Researcher: A methionine on a helix stands out at this site on a phosphocarrier protein from Alphaproteobacteria. Our binder is a nanobody, and both chains are numbered sequentially.

Target: MTDRCVTLCNERGLHARASAKFVRLAGEFDAEVTVDKAGQSVVGTSIMGLMLLAAACGEAIRIRAEGPEAEAAVAALADLVGRGFDE

Starting binder: QVQLVESGGGLVQTGDSLRLSCAASGRTFSIYNMGWFRQAPGKERELVAAINRSGDRTYYADFAKGRFTISRDNAKNMLYLRMSSLKPEDTAVYYCAAERIYRVGGIRRTKIYWGQGTQVTVSS

In silico complex, binder last:
Amino acid sequence: MTDRCVTLCNERGLHARASAKFVRLAGEFDAEVTVDKAGQSVVGTSIMGLMLLAAACGEAIRIRAEGPEAEAAVAALADLVGRGFDE
Amino acid sequence: QVQLVESGGGLVQTGDSLRLSCAASGRTFSIYNMGWFRQAPGKERELVAAINRSGDRTYYADFAKGRFTISRDNAKNMLYLRMSSLKPEDTAVYYCAAERIYRVGGIRRTKIYWGQGTQVTVSS
């Protein structure tokens, strides 16, 4: 298992468009991605699950992955979050 | 799979209220995260609100906060959206959506099932 905590830096946080980008990227890897916030865990390919975390700008999430491409998945997803979902 | 049928749309005036309903059939309703999306002509489909399986967590898009309320009745297999203080900008087709999580090769994936939509038109 590989994990990383990242802080949301885009104005709207994990809103619908950002969540869609996250879900698409997470689905590209041979890995199971999980996202944690404030004691809640959601599947990283669940767009409604991600939005229900209600993660805002300045809040942190934990990205976890298991599987053959877990390290690549976490790195790519953390980079996407760090770029503010290219917004 | 799950079938979703929206109702309650119509033509209303600015400032009016409207309640949308979504009837679910074909599978156990309580296993789905549920949401309302909308799509105006020439725009991308966008989330309005989401609600988790038990109904105790909700999410609202910024434009919906304070004006719209999502709720669900798992005993009746119904999803609702109460809309108040409607504006011309809320004019769109509103879609009920159900999200299923499933496994492919040991990896959890998701699929969204959509209703056919109900038109809401808000005149100025």

Modeller: Every structure and binding effect here is predicted, not measured. Each candidate carries swaps in the binder and faces the reference, the best design so far.

Researcher: Take G35K+R57K+R109E+I112P. R57 touches target Q40 and hydrogen-bonds to target L52's backbone; the others only graze the target. Should binding be worse?

Modeller: Yes, far worse by prediction. No reliable pose emerges, so the cause is unclear.

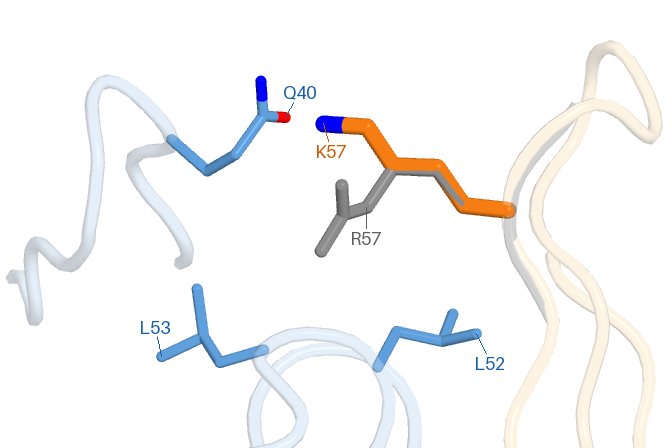
R57K overlaid on the reference pose near target Q40 and L52, with old side chains gray, new orange and target residues blue. Dashes in these pictures mark polar contacts in a single prediction; the discussion ignores those that don't recur across predictions.

Researcher: In A50Y+T58M+R108L+I112F, A50 rests on target L52, while R108 salt-bridges target E32 and touches T34 and V43. Binding is about equal: true or false?

Modeller: False; it is predicted far worse, with no dependable pose. Tyrosine may crowd alanine's small space.

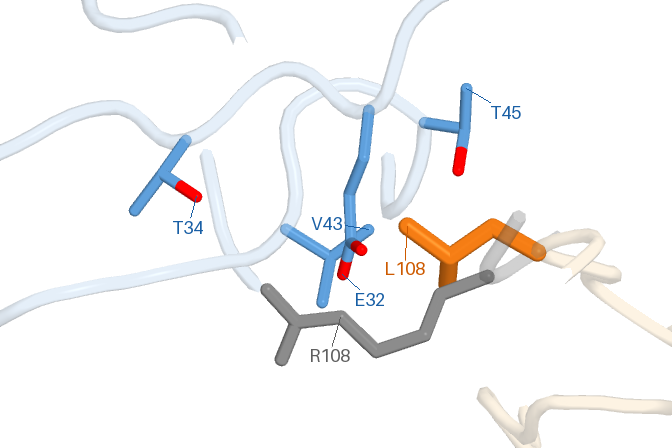
R108L overlaid on the reference pose near target E32, T34 and V43.

Researcher: N33 in CDR1 lies against that methionine, target M48; R109 skims target G27 and T45. How does N33R+R109Q affect the bound state?

Modeller: It is predicted to be destabilised. R33 hydrogen-bonds to target S46 and touches M48 and G49, while Q109 holds nothing steadily. A charge beside methionine may be costly.

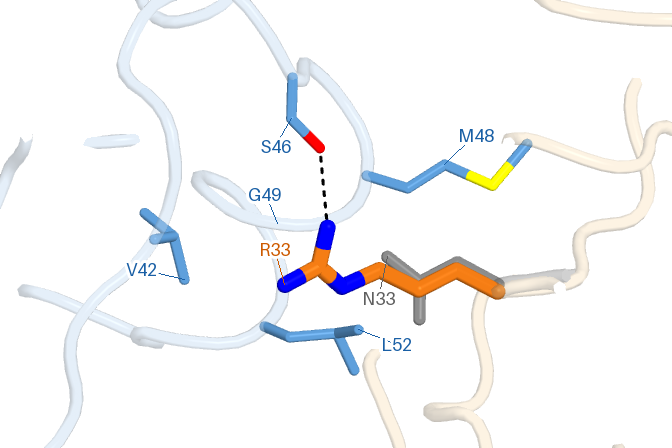
N33R near target S46, M48 and G49.

Researcher: In CDR3, E99 hydrogen-bonds to target S46 and the I47 and M48 backbone, I101 touches target V43, and R103 salt-bridges target E32. Does N52L+E99F+I101V+R103K weaken or strengthen binding?

Modeller: It weakens predicted binding greatly, leaving the pose uncertain. Phenylalanine cannot make glutamate's hydrogen bonds, a plausible contributor.

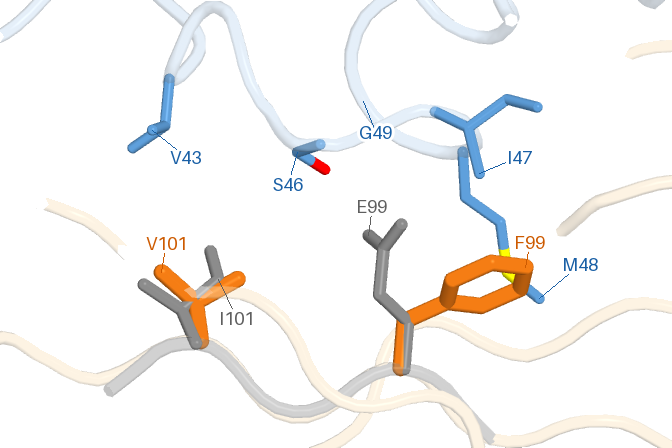
E99F and I101V overlaid on the reference pose near target V43, S46 and M48.

Researcher: G35W+E99I+I107Y+T110R also changes I107, against target D30 and A31, and T110, hydrogen-bonded to target T45's backbone. Should it bind worse?

Modeller: Yes, far worse in the model, with no trustworthy pose. Lost polar bonds or added bulk could be responsible.

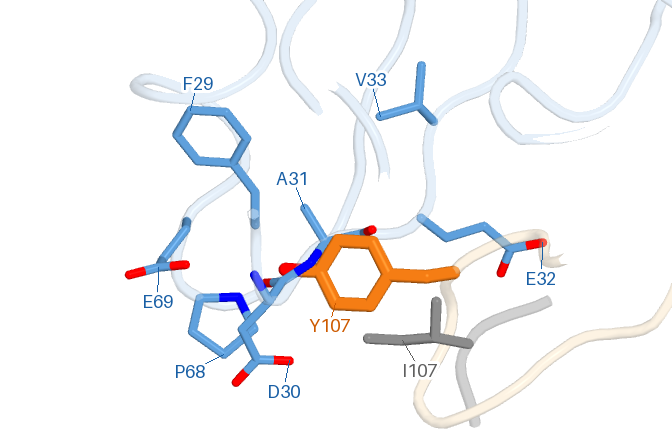
I107Y overlaid on the reference pose near target D30 and A31.

Researcher: E99Q+I107F alters the residues facing target S46 and A31. Is it true that binding stays about equal?

Modeller: False; predicted binding is far worse. Q99 keeps target S46 but loses both backbone bonds, and F107 reaches toward target E66 and P68. A carboxylate probably suits the free backbone NH groups at a helix's start better than an amide.

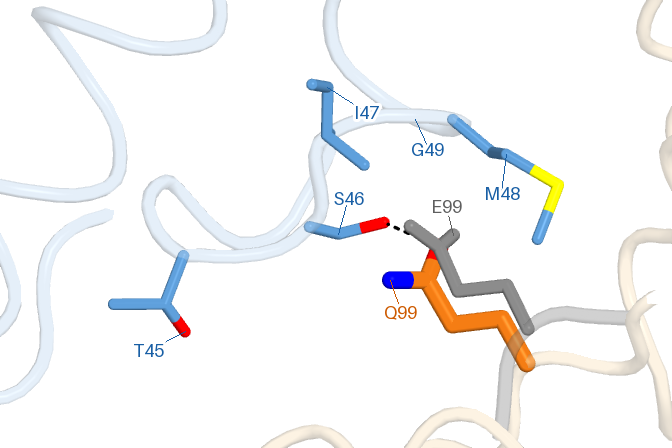
E99Q near target S46, I47 and M48.

Researcher: With N33 on target M48, A97 grazing it and R103 paired with target E32, what does N33Y+T58I+A97I+R103L do to the complex?

Modeller: The model destabilises it. Y33 spreads across target M48, G49 and L52, and I97 meets M48, but L103 loses the salt bridge. Extra packing apparently does not compensate.

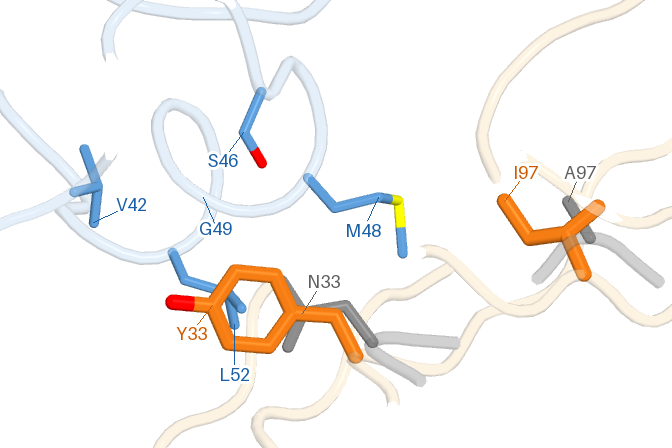
N33Y and A97I near target M48, G49 and L52.

Researcher: N33 touches target M48 and G35 brushes it. Does N33V+G35L weaken or strengthen binding?

Modeller: Predicted binding weakens greatly, and no credible pose remains. Leucine may fill room the methionine needs.

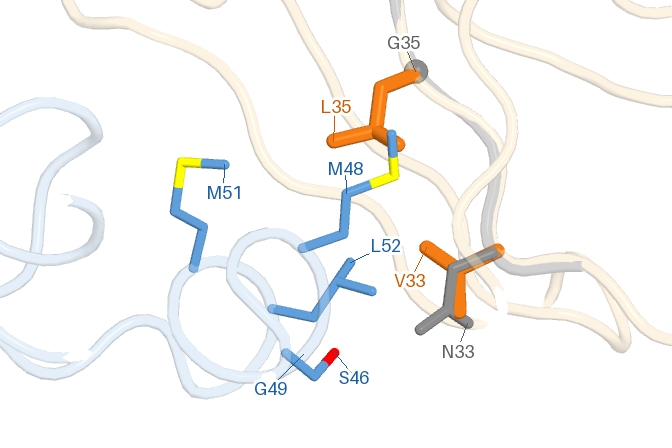
N33V and G35L overlaid on the reference pose near target M48.

Researcher: I51V+R57N+E99Q+I107Y changes contacts with target Q40, L52, S46 and A31. Should it bind worse?

Modeller: Yes, far worse by prediction, without a reliable pose. E99Q recurs, though never alone.

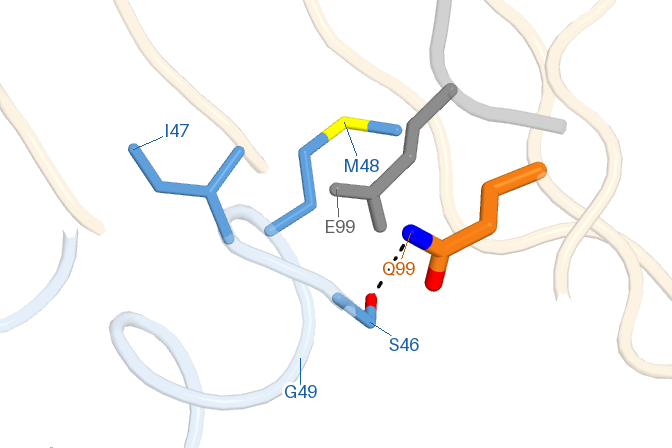
E99Q near target S46, I47 and M48.

Researcher: R103 pairs with target E32, and T110 bonds to target T45's backbone. R103N+T110D binds about equally: true or false?

Modeller: False; it is predicted worse. N103 loses steady contact, and D110 touches target T45 and S46 without the hydrogen bond. Partly burying a charge there may cost something.

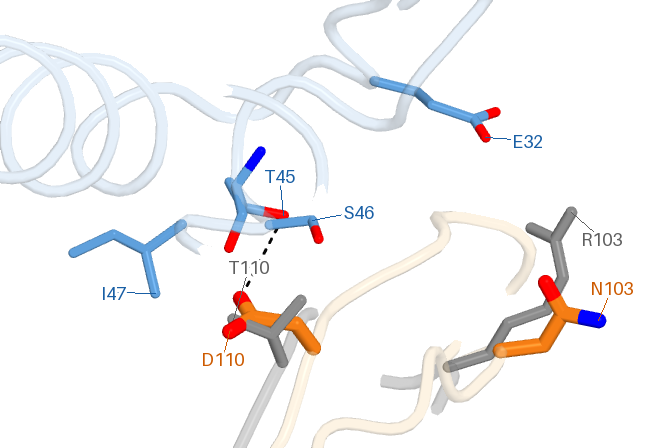
T110D and R103N near target E32, T45 and S46.

Researcher: A50 sits on target L52, which I51 and N52 skim, and G35 skims target M48. How does G35V+A50Y+I51T+N52S affect the bound state?

Modeller: It is greatly destabilised in the prediction, with the pose unresolved. Crowding at binder positions 35 and 50 is again plausible.

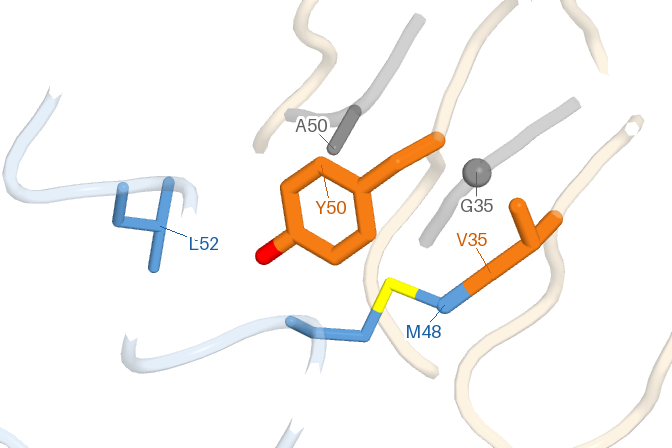
A50Y and G35V near target M48 and L52.

Researcher: R57 holds target Q40 and L52, I107 meets target D30 and A31, and I112 grazes target I47. Does I51Q+R57T+I107L+I112Y weaken or strengthen binding?

Modeller: It weakens predicted binding. Y112 gains backbone bonds to target T45 and I47, but T57 loses target Q40, L107 moves to target E32 and E66, and E99 loses its bond to target M48. The losses seem to dominate.

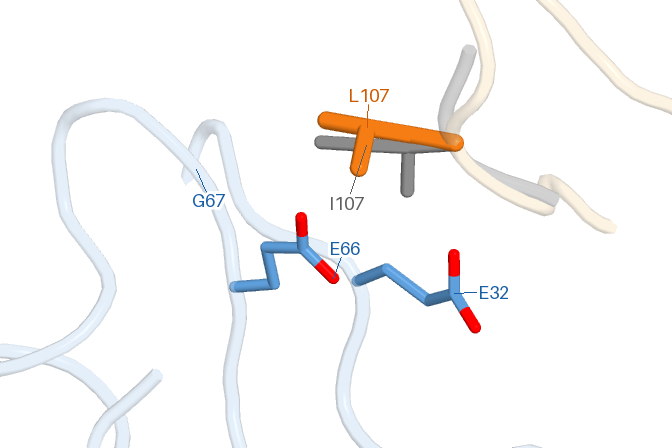
I107L near target E32 and E66, with the old binder overlaid on the new pose.

Researcher: I51W+E99S+R103W+R108M replaces the glutamate at target S46 and both arginines at target E32. Should it bind worse?

Modeller: Yes, far worse in the model, with no convincing pose. So many polar partners go that none can be singled out.

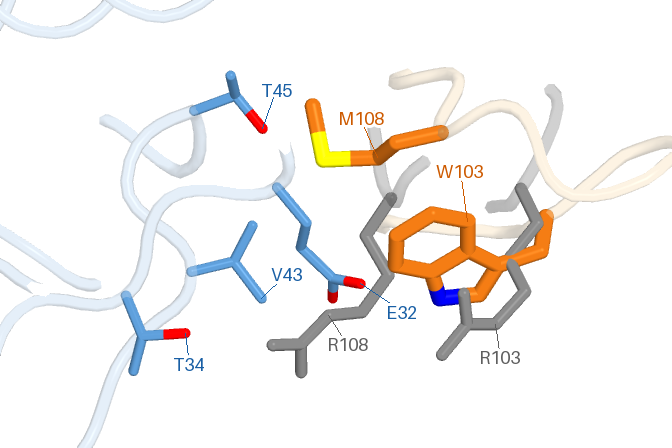
R108M and R103W overlaid on the reference pose near target E32 and V43.

Researcher: In N33A+M34Y+Y59W+I107V, Y59 covers target M51 and L52, N33 target M48, and I107 target D30 and A31. Binding is about equal: true or false?

Modeller: False; it is predicted worse. The pose shifts, W59 keeps only target L52, and A33 and V107 scarcely reach the target. R57 and I101 also lose contacts, suggesting a poorer overall fit.

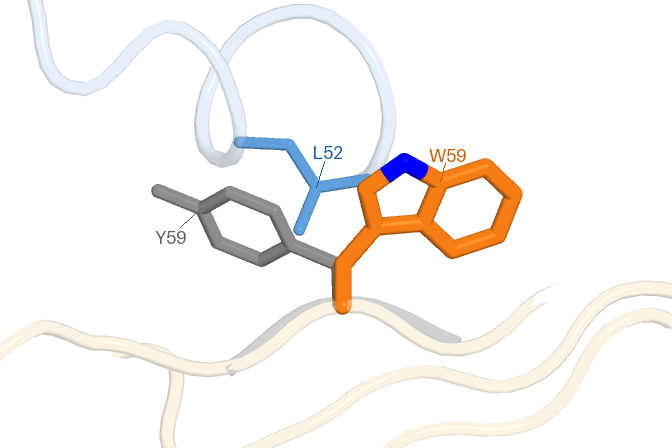
Y59W near target L52, with the old binder overlaid on the new pose.

Researcher: R108 bonds to target E32 and T34, T110 to target T45, and S30 and R100 hold nothing steadily. What does S30G+R100Y+R108V+T110V do to the complex?

Modeller: It is predicted to stabilise it, and this becomes the reference. V108 lies on target E32 and V43, and V110 on T45 and S46; G30 and Y100 make no steady contact. Compact nonpolar groups may suit this patch despite the lost salt bridge, though no swap is isolated.

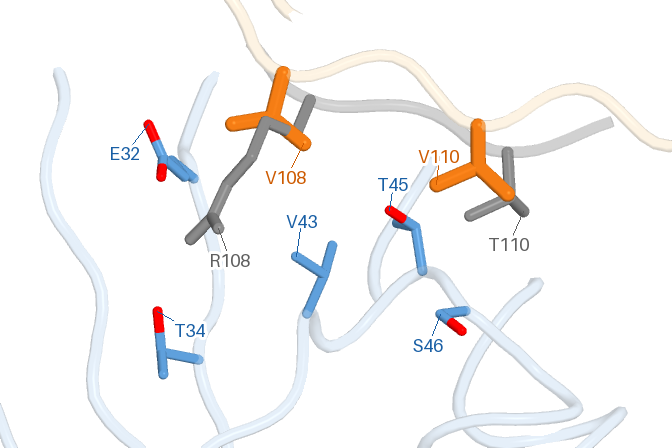
R108V and T110V near target E32, V43, T45 and S46.

Researcher: On that reference, R57 touches target Q40 and L52's backbone, and K111 has no steady partner. Does R57H+K111G weaken or strengthen binding?

Modeller: It strengthens predicted binding, so both swaps carry forward. H57 hydrogen-bonds to target Q40, and binder Y32 now engages target V43 and S46, while R103 loses its salt bridge. G111 has no steady contact but might let CDR3 settle differently.

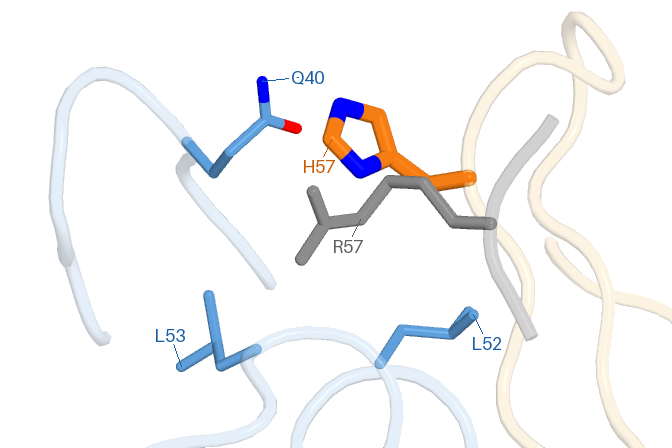
R57H near target Q40 and L52.

Researcher: Y32 bonds to target V43's backbone and rests on V43 and S46; N52 brushes target L52. Should Y32R+N52Y bind worse?

Modeller: Yes, the prediction is worse. R32 loses steady contact. Y52 touches target L52 and bonds to Q40, but H57 loses its own bond there, suggesting a trade rather than a gain.

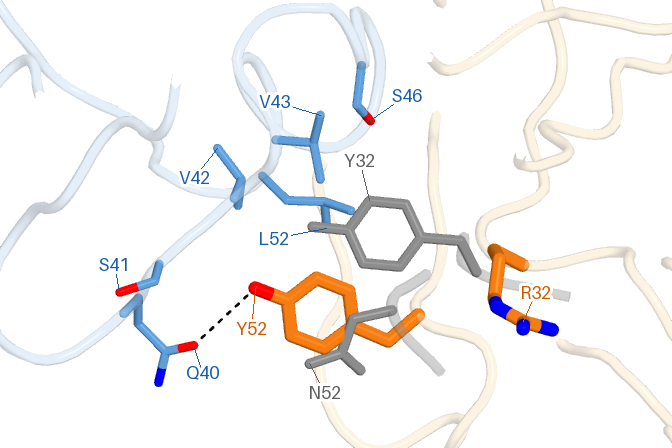
Y32R and N52Y near target Q40, V43 and L52.

Researcher: H57 holds target Q40, while I107, V108 and V110 span target A31, E32, V43, T45 and S46. H57K+I107V+V108S+V110L binds about equally: true or false?

Modeller: False; it is predicted worse. S108 adds a hydrogen bond to target E32, but positions 108 and 110 both lose target V43, and K57 only grazes the target. The valines probably fit more snugly.

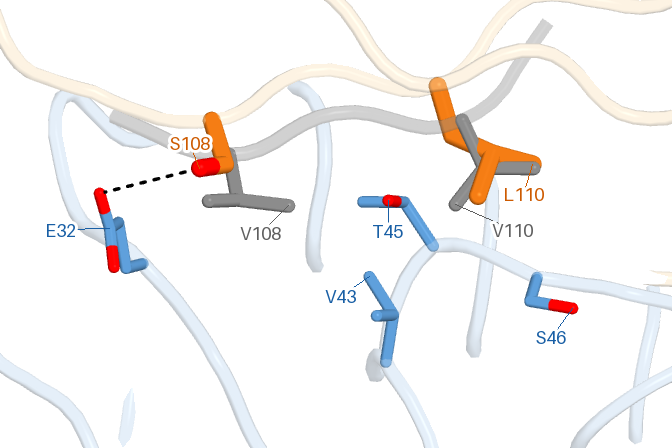
V110L and V108S near target E32, V43 and S46.

Researcher: G35 skims target M48, and V108 lies on target E32 and V43. How does G35A+V108S affect the bound state?

Modeller: It is predicted to be destabilised. A35 meets target M48 and S108 bonds to target E32, but both S108 and Y32 lose target V43. Covering that valine seems worth more than another hydrogen bond.

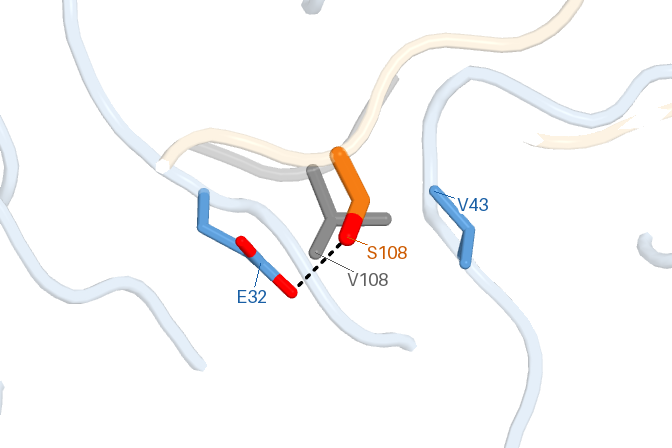
V108S near target E32 and V43.

Researcher: Which design comes out best, and what does this target want?

Modeller: The best carries S30G+R57H+R100Y+R108V+T110V+K111G. It is predicted to bind far better than the start, with a confidently modelled interface.

Final binder: QVQLVESGGGLVQTGDSLRLSCAASGRTFGIYNMGWFRQAPGKERELVAAINRSGDHTYYADFAKGRFTISRDNAKNMLYLRMSSLKPEDTAVYYCAAEYIYRVGGIVRVGIYWGQGTQVTVSS

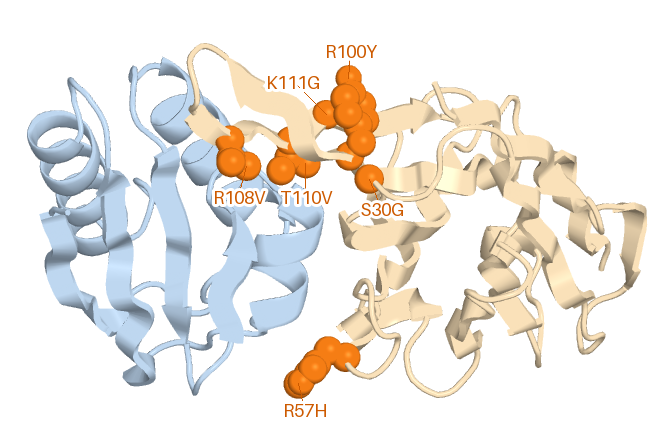
The final complex, target pale blue and binder pale orange, with changed side chains as orange spheres.

Modeller: The predictions favor binder E99's carboxylate at target S46 and the adjoining helix backbone. Target M48, M51 and L52 take a largely nonpolar surface of binder F37, L47, A50 and Y59, with N33 alongside and glycine at 35. Around target V43, they favor binder Y32 and compact valines at 108 and 110, whose backbones bond to target E32 and T45. Binder I107 covers target A31, and H57 supplies a hydrogen bond to target Q40; salt bridges to target E32 appear dispensable.

They disfavor replacing binder E99 or N33, enlarging positions 35 or 50, serine at 108 and charge at 110. Since swaps always come in groups, each preference remains an inference.